The starting design is a 121-residue nanobody set against the UPF0102 protein Hipma_1460 from Hippea, with its three CDR loops spread over a strand, nearby helices and adjoining loops. All structures and binding effects here are computed, and none has been measured.

Target sequence: MLRLRKKDSNKIGRWAEEKAAHLLKNNGYTIIQRNFHCRDGEIDIIAQKGDLLVFIEVKARFDGSEPLEFVDLKKRSKIIKCAKFYMLKYKISDVDIRFDAIGIIKDATNWIKNAFMEE

Starting nanobody: QVQLVESGGGLVQAGGSLRLSCAASGFEGVVWRMEWYRQAPGKEREGVSRIYAGGHGTRYADSVKGRFTISRDNAKNTVYLQMNSLKPEDTAVYYCNVGTGDEDEPLQTYWGQGTQVTVSA

Co-folded model of the target and the binder:
């Protein structure tokens, strides 16, 4: 049975991003950009709260089988490089930076702050 | 379509105060960053102060720390620069710079026309 086509997966991904955006706004974050593409990667949501600039990876799961805390090292490196490019491009300085992951598993939301660090 | 309305400049004696305002309108999304710059005759434009969304994340040039205070009113999309203990060296055209973001669009920046501040000895 072909219930989970590419089209359906993209729809769930968009839904998950909207839920994550809503969660961030409800917690006092200002979303300044979504789906920022750079040559080597992509950042799903970029949000700001005071002096804090947060780069968020959103993960959606159909079956809830994978733990959210896992963002592989290759993906982390790409997100960090893309974040540095974003800050250079828009001349963003003198801010604190945080990398978060937000998982949408069925109807549950799991927000991991400081899911990885740029060291 | 984006408009920045600057006001509050003028002539003031040394030691006096002025309050500059810059109101942003005609944009989509949020004003995530507001900045003040100034340019004195014969000099390059220099940054004076910056404030991020939520009214935090303030920065000041060393030459104005303790004398100038930046603030914003998010409901009015207006940034203020309270300038106290003014010196002749503060004489310049003051410019507002506003950064906007509309979630799915690239960030944009806009400049005001400038407002003259003249501080007499």
């Amino acid at each position: 049975m072909l219930r989970l086509r590419k089209k359906d997966s993209n729809k769930i991904g968009r839904w998950a991003e909207e839920k994550a955006a809503h969660l961030l706004k409800n917690n006092g974050y200002t979303i300044i950009q979504r789906n920022f593409h750079c040559r080597d990667g992509e950042i799903d949501i970029i949000a700001q709260k005071g002096d804090l600039l947060v780069f968020i990876e959103v993960k959606a799961r159909f079956d809830g089988s994978e733990p959210l805390e896992f963002v592989d090292l290759k993906k982390r490196s790409k997100i960090i490089k893309c974040a540095k490019f974003y800050m250079l491009k828009y001349k963003i300085s003198d801010v604190d930076i945080r990398f978060d992951a937000i998982g949408i598993i069925k109807d549950a939301t799991n927000w991991i702050k400081n899911a990885f660090m740029e060291e | 379509q984006v408009q920045l309305v600057e006001s509050g400049g003028g002539l003031v004696q040394a030691g006096g105060s002025l309050r500059l305002s810059c109101a942003a309108s005609g944009f989509e999304g949020v004003v995530w960053r507001m900045e003040w710059y100034r340019q004195a005759p014969g000099k390059e434009r220099e940054g004076v102060s910056r404030i991020y969304a939520g009214g935090h994340g303030t920065r000041y040039a060393d030459s104005v720390k303790g004398r100038f205070t930046i603030s914003r009113d998010n409901a009015k999309n207006t940034v203020y620069l309270q300038m106290n203990s003014l010196k002749p060296e503060d004489t310049a055209v003051y410019y507002c710079n506003v950064g906007t973001g509309d979630e799915d669009e690239p960030l944009q920046t806009y400049w005001g026309q400038g407002t003259q501040v003249t501080v007499s000895a």

Numbering is sequential along each chain, without an antibody scheme. In CDR1, Val30 rests on target Thr30, Trp32 sits against target Ile32, Gln48 and Ile92, and Arg33 hydrogen-bonds to the backbone of target Lys91. In CDR2, Tyr52, Ala53, His56 and Arg59 lie against target Gln48 and Val95, Thr30, Gly50 and Asp94, respectively. In CDR3, Glu103 forms salt bridges with target Lys25 and Arg34 and pairs with the Arg34 backbone, while Leu107 covers target Ile32, Tyr86 and Tyr90. Each step mutates the best design so far, called the parent.

The first step, Gly101→Met, is a predicted loss. This CDR3 glycine only grazes target Ile32, and with methionine the nanobody has no reliable placement. A long side chain may not fit there.

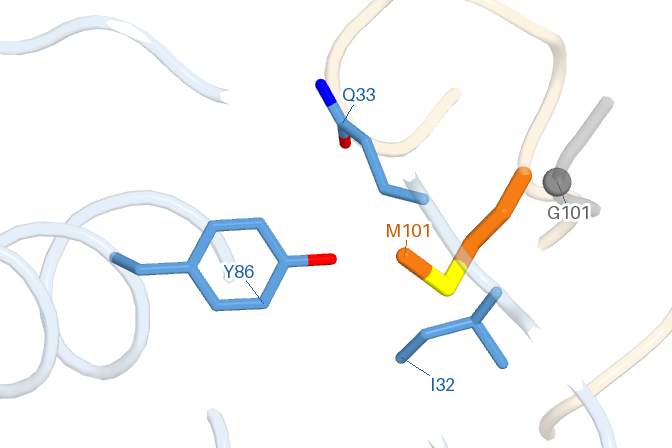
Gly101→Met near target Ile32, Gln33 and Tyr86, overlaid on the parent's pose, with the old residue gray, the new orange and target residues blue. Dashes in these pictures mark polar contacts in a single prediction; a bond that most other predictions lack is treated as absent in the text.

With Tyr52→Lys, Glu105→Pro and Leu107→His, the nanobody is expected to be a weaker binder. Tyr52 and Leu107 both supply nonpolar packing, while Glu105 just brushes target Gln33. Making both packing residues more polar could explain why no clear pose emerges, but the mutations cannot be separated.

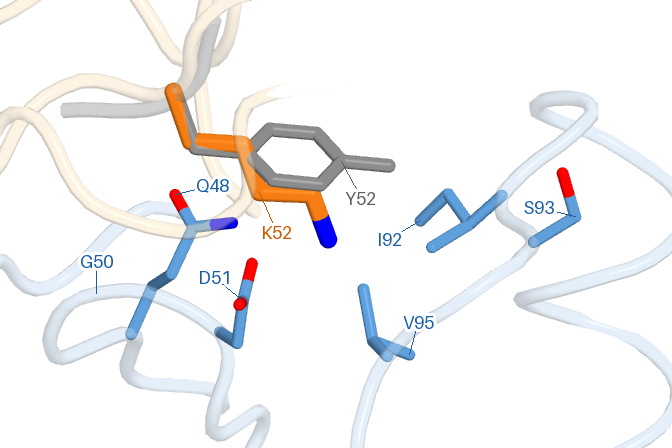
Tyr52→Lys overlaid on the parent's pose, near target Gln48, Ile92 and Val95.

Leu107→Val alone is predicted to bind worse, and its docking is uncertain. Valine is still hydrophobic but shorter and branched nearer the backbone, so it may fit less well against target Ile32, Tyr86 and Tyr90.

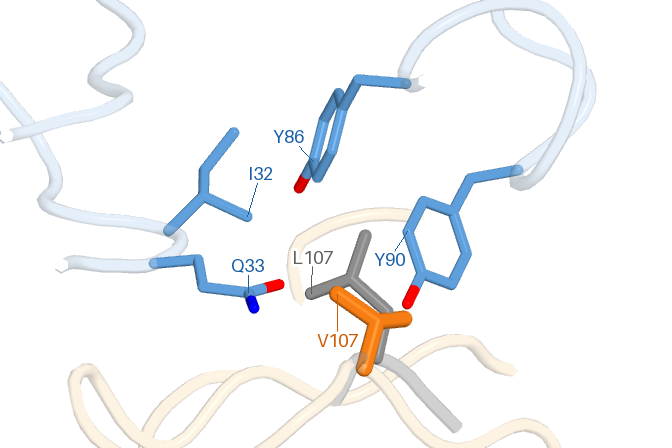
Leu107→Val beside target Ile32, Gln33, Tyr86 and Tyr90.

Combining Arg50→Gly, Asp102→Asn and Leu107→Pro gives a predicted loss. In the parent, CDR2's Arg50 lies at the edge of target Asp51, Ser93 and Asp94, and Asp102 skims target Ile32. The variant drops a positive charge near acidic residues and reshapes CDR3, and either could account for its unsettled pose.

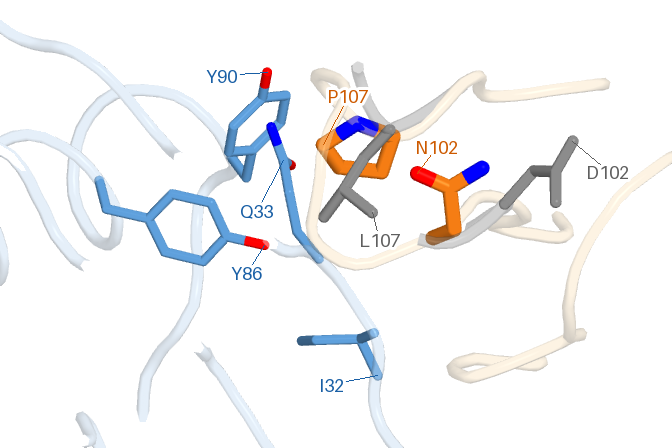
Leu107→Pro and Asp102→Asn overlaid on the parent's pose, near target Ile32, Tyr86 and Tyr90.

The variant carrying Tyr52→His, Ala53→Asn and Leu107→Ile is expected to be a weaker binder. All three positions pack against the target in the parent, and no dependable arrangement survives. The smaller ring may cover target Gln48 and Val95 less well, though that is only one candidate cause.

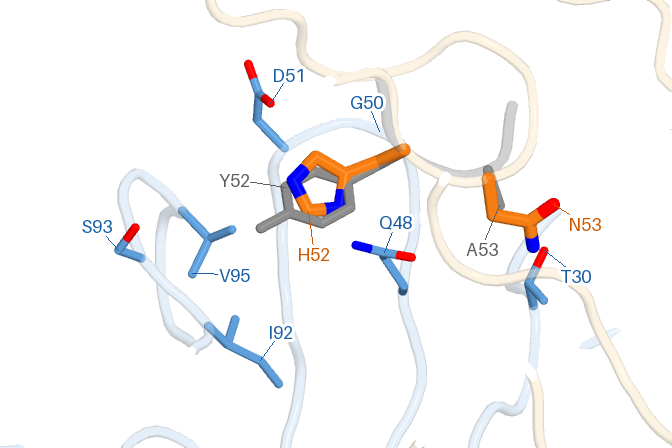
Tyr52→His and Ala53→Asn overlaid on the parent's pose, near target Thr30, Gln48 and Val95.

Tyr52→Arg by itself is a predicted loss. The ring lying against target Gln48 and Val95 becomes a flexible, charged chain, and the complex is no longer well defined. Along with the lysine and histidine variants, this suggests that the site prefers a broad aromatic face, despite the aspartates nearby.

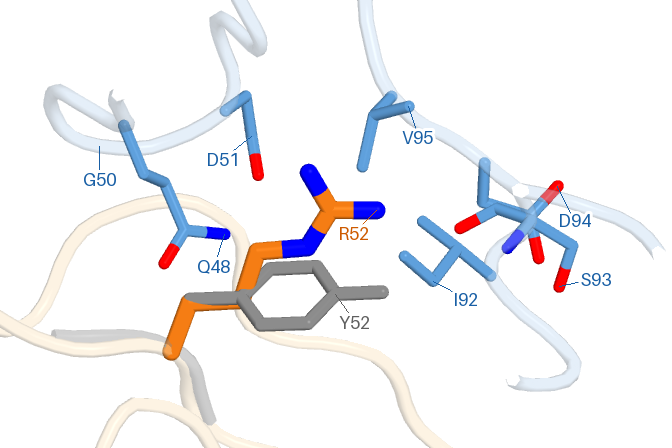
Arg in place of Tyr52, overlaid on the parent's pose, near target Gln48, Asp94 and Val95.

Gly101→Ile, Asp102→Val and Glu105→Phe together are predicted to bind worse. The original residues make only glancing contact with target Ile32 and Gln33. Adding this much hydrophobic bulk yields no convincing pose, perhaps because it changes how CDR3 folds.

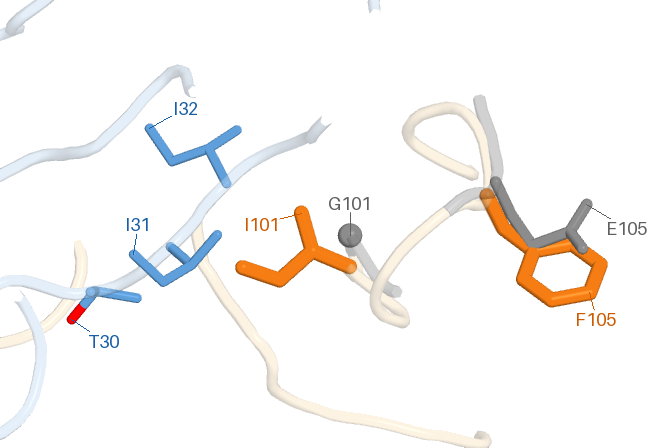
Gly101→Ile and Glu105→Phe with target Thr30, Ile31 and Ile32.

A predicted loss follows Arg50→Lys, Gly101→Trp and Leu107→Arg. Lysine keeps the charge at 50, but tryptophan may crowd target Ile32, and arginine brings a charge to the patch that leucine covered. With no trustworthy pose, these explanations remain open.

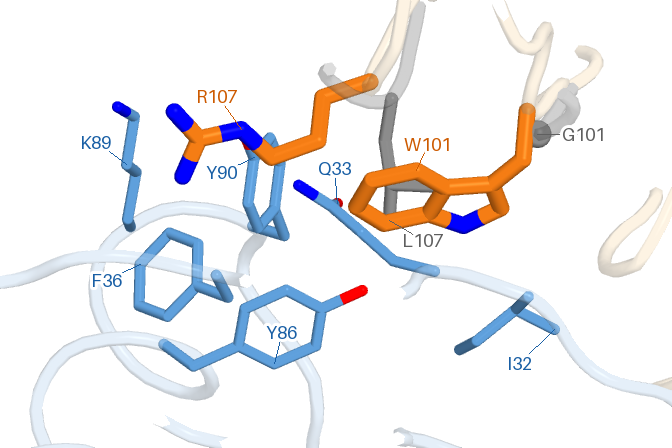
Leu107→Arg and Gly101→Trp overlaid on the parent's pose, near target Ile32, Tyr86 and Tyr90.

Arg50→Ser, Leu107→Pro and Thr109→Asn make what is expected to be a weaker binder, again without a clear placement. Thr109, in CDR3, has no lasting contact to lose. As in the earlier step with Pro107, Arg50 is removed too, so the proline's own effect is unknown.

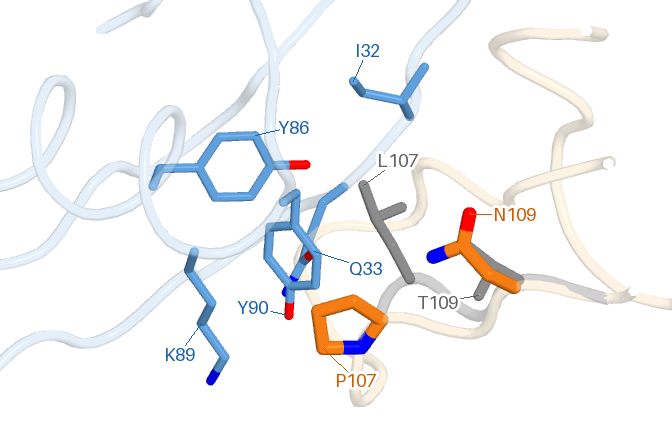
Leu107→Pro and Thr109→Asn overlaid on the parent's pose, near target Tyr86, Lys89 and Tyr90.

The combination of Tyr52→Arg, Asp104→Ser and Pro106→Asp is predicted to bind worse. Asp104 sits lightly by target Arg34 and Asn35, and Pro106 by target Gln33 and Tyr90. Arg52 already unsettles the pose alone, and these CDR3 mutations do not rescue it.

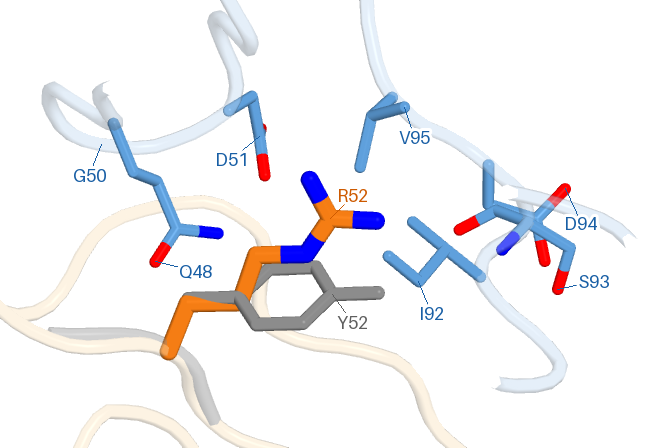
Tyr52→Arg overlaid on the parent's pose, with target Gln48, Ser93 and Val95.

For Glu103→Asp, Pro106→Leu and Leu107→Ile, the result is a predicted loss, with the binding mode left unresolved. Aspartate keeps the charge but may be too short to bridge target Lys25 and Arg34. The other mutations also alter the stretch facing the target's tyrosines.

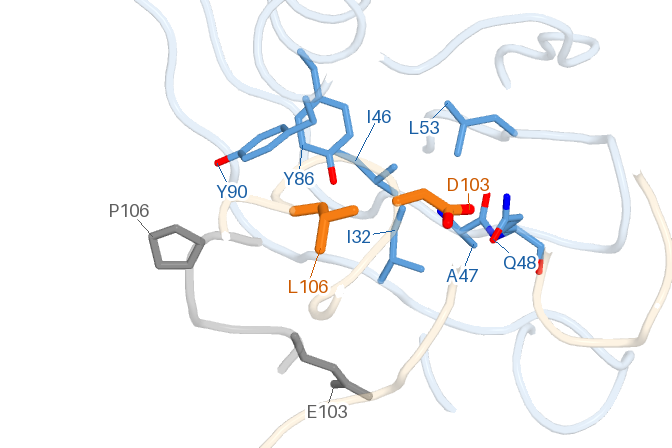
Glu103→Asp and Pro106→Leu overlaid on the parent's pose, with target Ile32, Gln48, Tyr86 and Tyr90.

Introducing Glu105→His, Pro106→His and Leu107→Phe is expected to give a weaker binder. Aromatic rings might seem to suit target Tyr86 and Tyr90, yet no firm pose results. Three in a row may be too bulky, and the loop also loses the proline's rigidity.

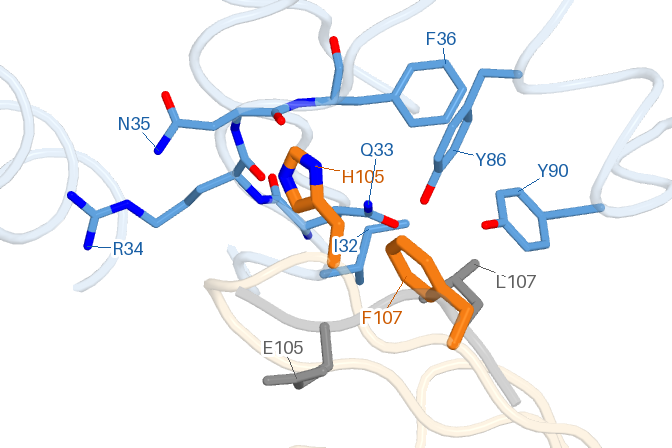
Leu107→Phe and Glu105→His overlaid on the parent's pose, near target Gln33, Tyr86 and Tyr90.

On its own, Arg50→His is predicted to bind worse. Arg50 makes only marginal contact with target Asp51, Ser93 and Asp94, yet replacing it leaves the pose in doubt. Its reach and charge may both matter, which would fit the glycine, serine and lysine variants.

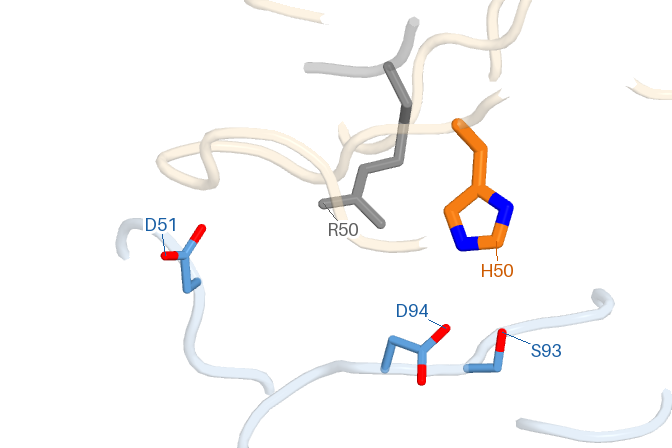
Arg50→His beside target Asp51, Ser93 and Asp94.

Gly54→Gln, Gly101→Val and Leu107→Pro bring a large predicted gain, and this variant becomes the parent. Position 54 in CDR2 previously had no stable contact, and now hydrogen-bonds to the backbone of target Gly28. Val101 settles onto target Ile32, while Pro107 gives up Ile32 but keeps Tyr86 and Tyr90. Trp32 gains a hydrogen bond to target Gln48, and Pro106 now leans on target Tyr90. Meanwhile, Val30 and Ala53 stop packing against target Thr30, and Glu103 against target Arg34.

One reading is that compact valine takes over Ile32 while proline stiffens the loop against the tyrosines. Unlike the earlier Pro107 variants, this one also retains Arg50. Still, no single mutation can be given the credit.

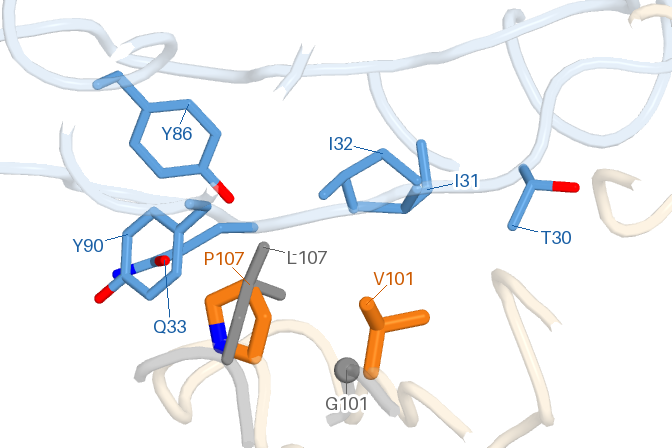
Leu107→Pro and Gly101→Val with target Ile32, Gln33, Tyr86 and Tyr90.

Gly99→Val is predicted to bind better and is carried forward. Neither residue makes sustained contact from this CDR3 position, and packing is lost between Pro106 and target Tyr90 and between Pro107 and target Tyr86. The contacts do not explain the gain, though valine may restrict the loop's flexibility.

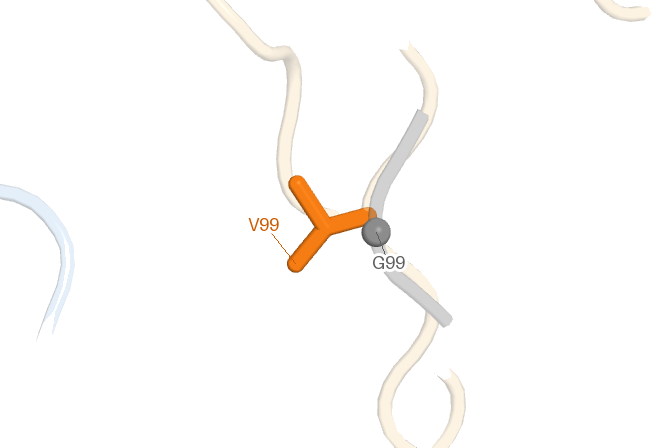
Gly99→Val, with no target residue close enough to draw.

With Ser49→Ala, Ala53→Thr and Glu105→Lys, the nanobody is expected to be a stronger binder, and all three join the parent. Framework position 49 stays off the interface, Thr53 loses alanine's faint contact with target Thr30, and Lys105 skirts target Ile32 and Gln33 as glutamate did.

Their CDR2 neighbours shift instead. Arg50 trades a hydrogen bond to the backbone of target Ser93 for one to the backbone of Lys91. Tyr52 leaves target Gln48 and bonds to the Ser93 backbone, and Gln54 releases target Gly28 and rests against target Gly50. The benefit may come from reseating CDR2, but which mutation drives it is unclear.

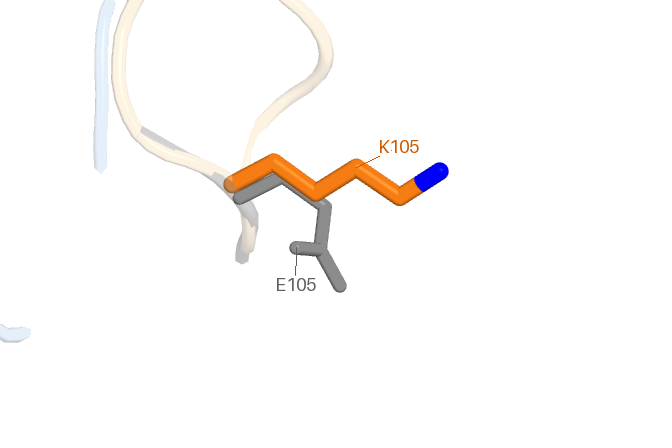
Glu105→Lys, with no target residue near enough to show.

Arg50→Gln, Glu103→Tyr and Pro107→Ser produce a large predicted loss, so the parent stays. In the parent, Arg50 hydrogen-bonds to target Lys91 and Ser93 and pairs with Asp94, Glu103 bridges target Lys25 and Arg34, and Pro107 lies on target Tyr90. Removing both charges and the ring together plausibly explains why no credible pose remains.

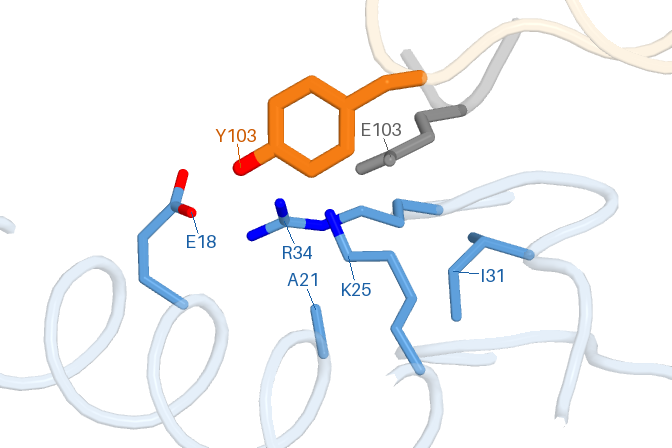
Glu103→Tyr overlaid on the parent's pose, near target Lys25, Ile31 and Arg34.

The best design therefore carries Ser49→Ala, Ala53→Thr, Gly54→Gln, Gly99→Val, Gly101→Val, Glu105→Lys and Leu107→Pro. It is predicted to bind far better than the starting design, and its interface is modelled with confidence.

Final nanobody: QVQLVESGGGLVQAGGSLRLSCAASGFEGVVWRMEWYRQAPGKEREGVARIYTQGHGTRYADSVKGRFTISRDNAKNTVYLQMNSLKPEDTAVYYCNVVTVDEDKPPQTYWGQGTQVTVSA

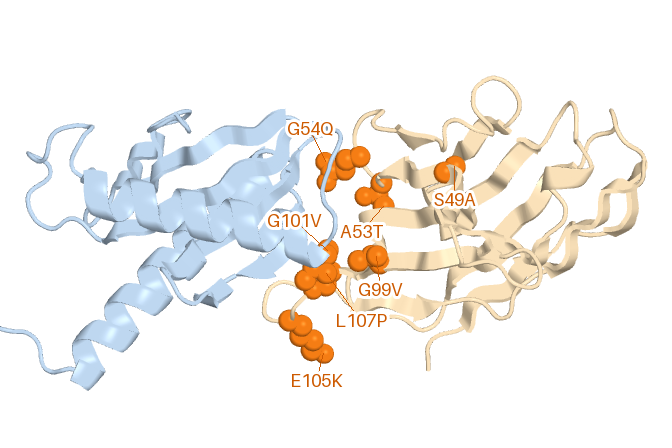
The final complex, with the target pale blue, the nanobody pale orange and side chains that differ from the start as orange spheres.

For this target, the predictions favor a nonpolar centre flanked by matched charges. In the centre, nanobody Trp32 and a compact Val101 cover target Ile32, Pro107 meets target Tyr90, and an aromatic Tyr52 lies on target Val95. On one flank, acidic Glu103 reaches target Lys25 and Arg34, and Asp104 also pairs with Arg34. On the other, basic Arg50 and Arg59 pair with target Asp94.

Hydrogen bonds complete the modelled fit. Nanobody Arg33 reaches the backbone of target Tyr90 and Lys91, Gln54 bonds to target Thr30 and the backbone of Gln48 and Gly50, and the backbone of His56 and Gly57 engages target Asp51. Valine is favored over glycine at nanobody position 99, even without a contact.

The clearest things to avoid, each a predicted loss on its own in the starting design, are histidine at 50, arginine at 52, methionine at 101 and valine at 107. Combined mutations also argue, less directly, against any replacement of Arg50, Tyr52 or Glu103 and against loading CDR3 with bulky side chains. The predictions support Pro107 only in the company of Gln54 and Val101, with Arg50 intact.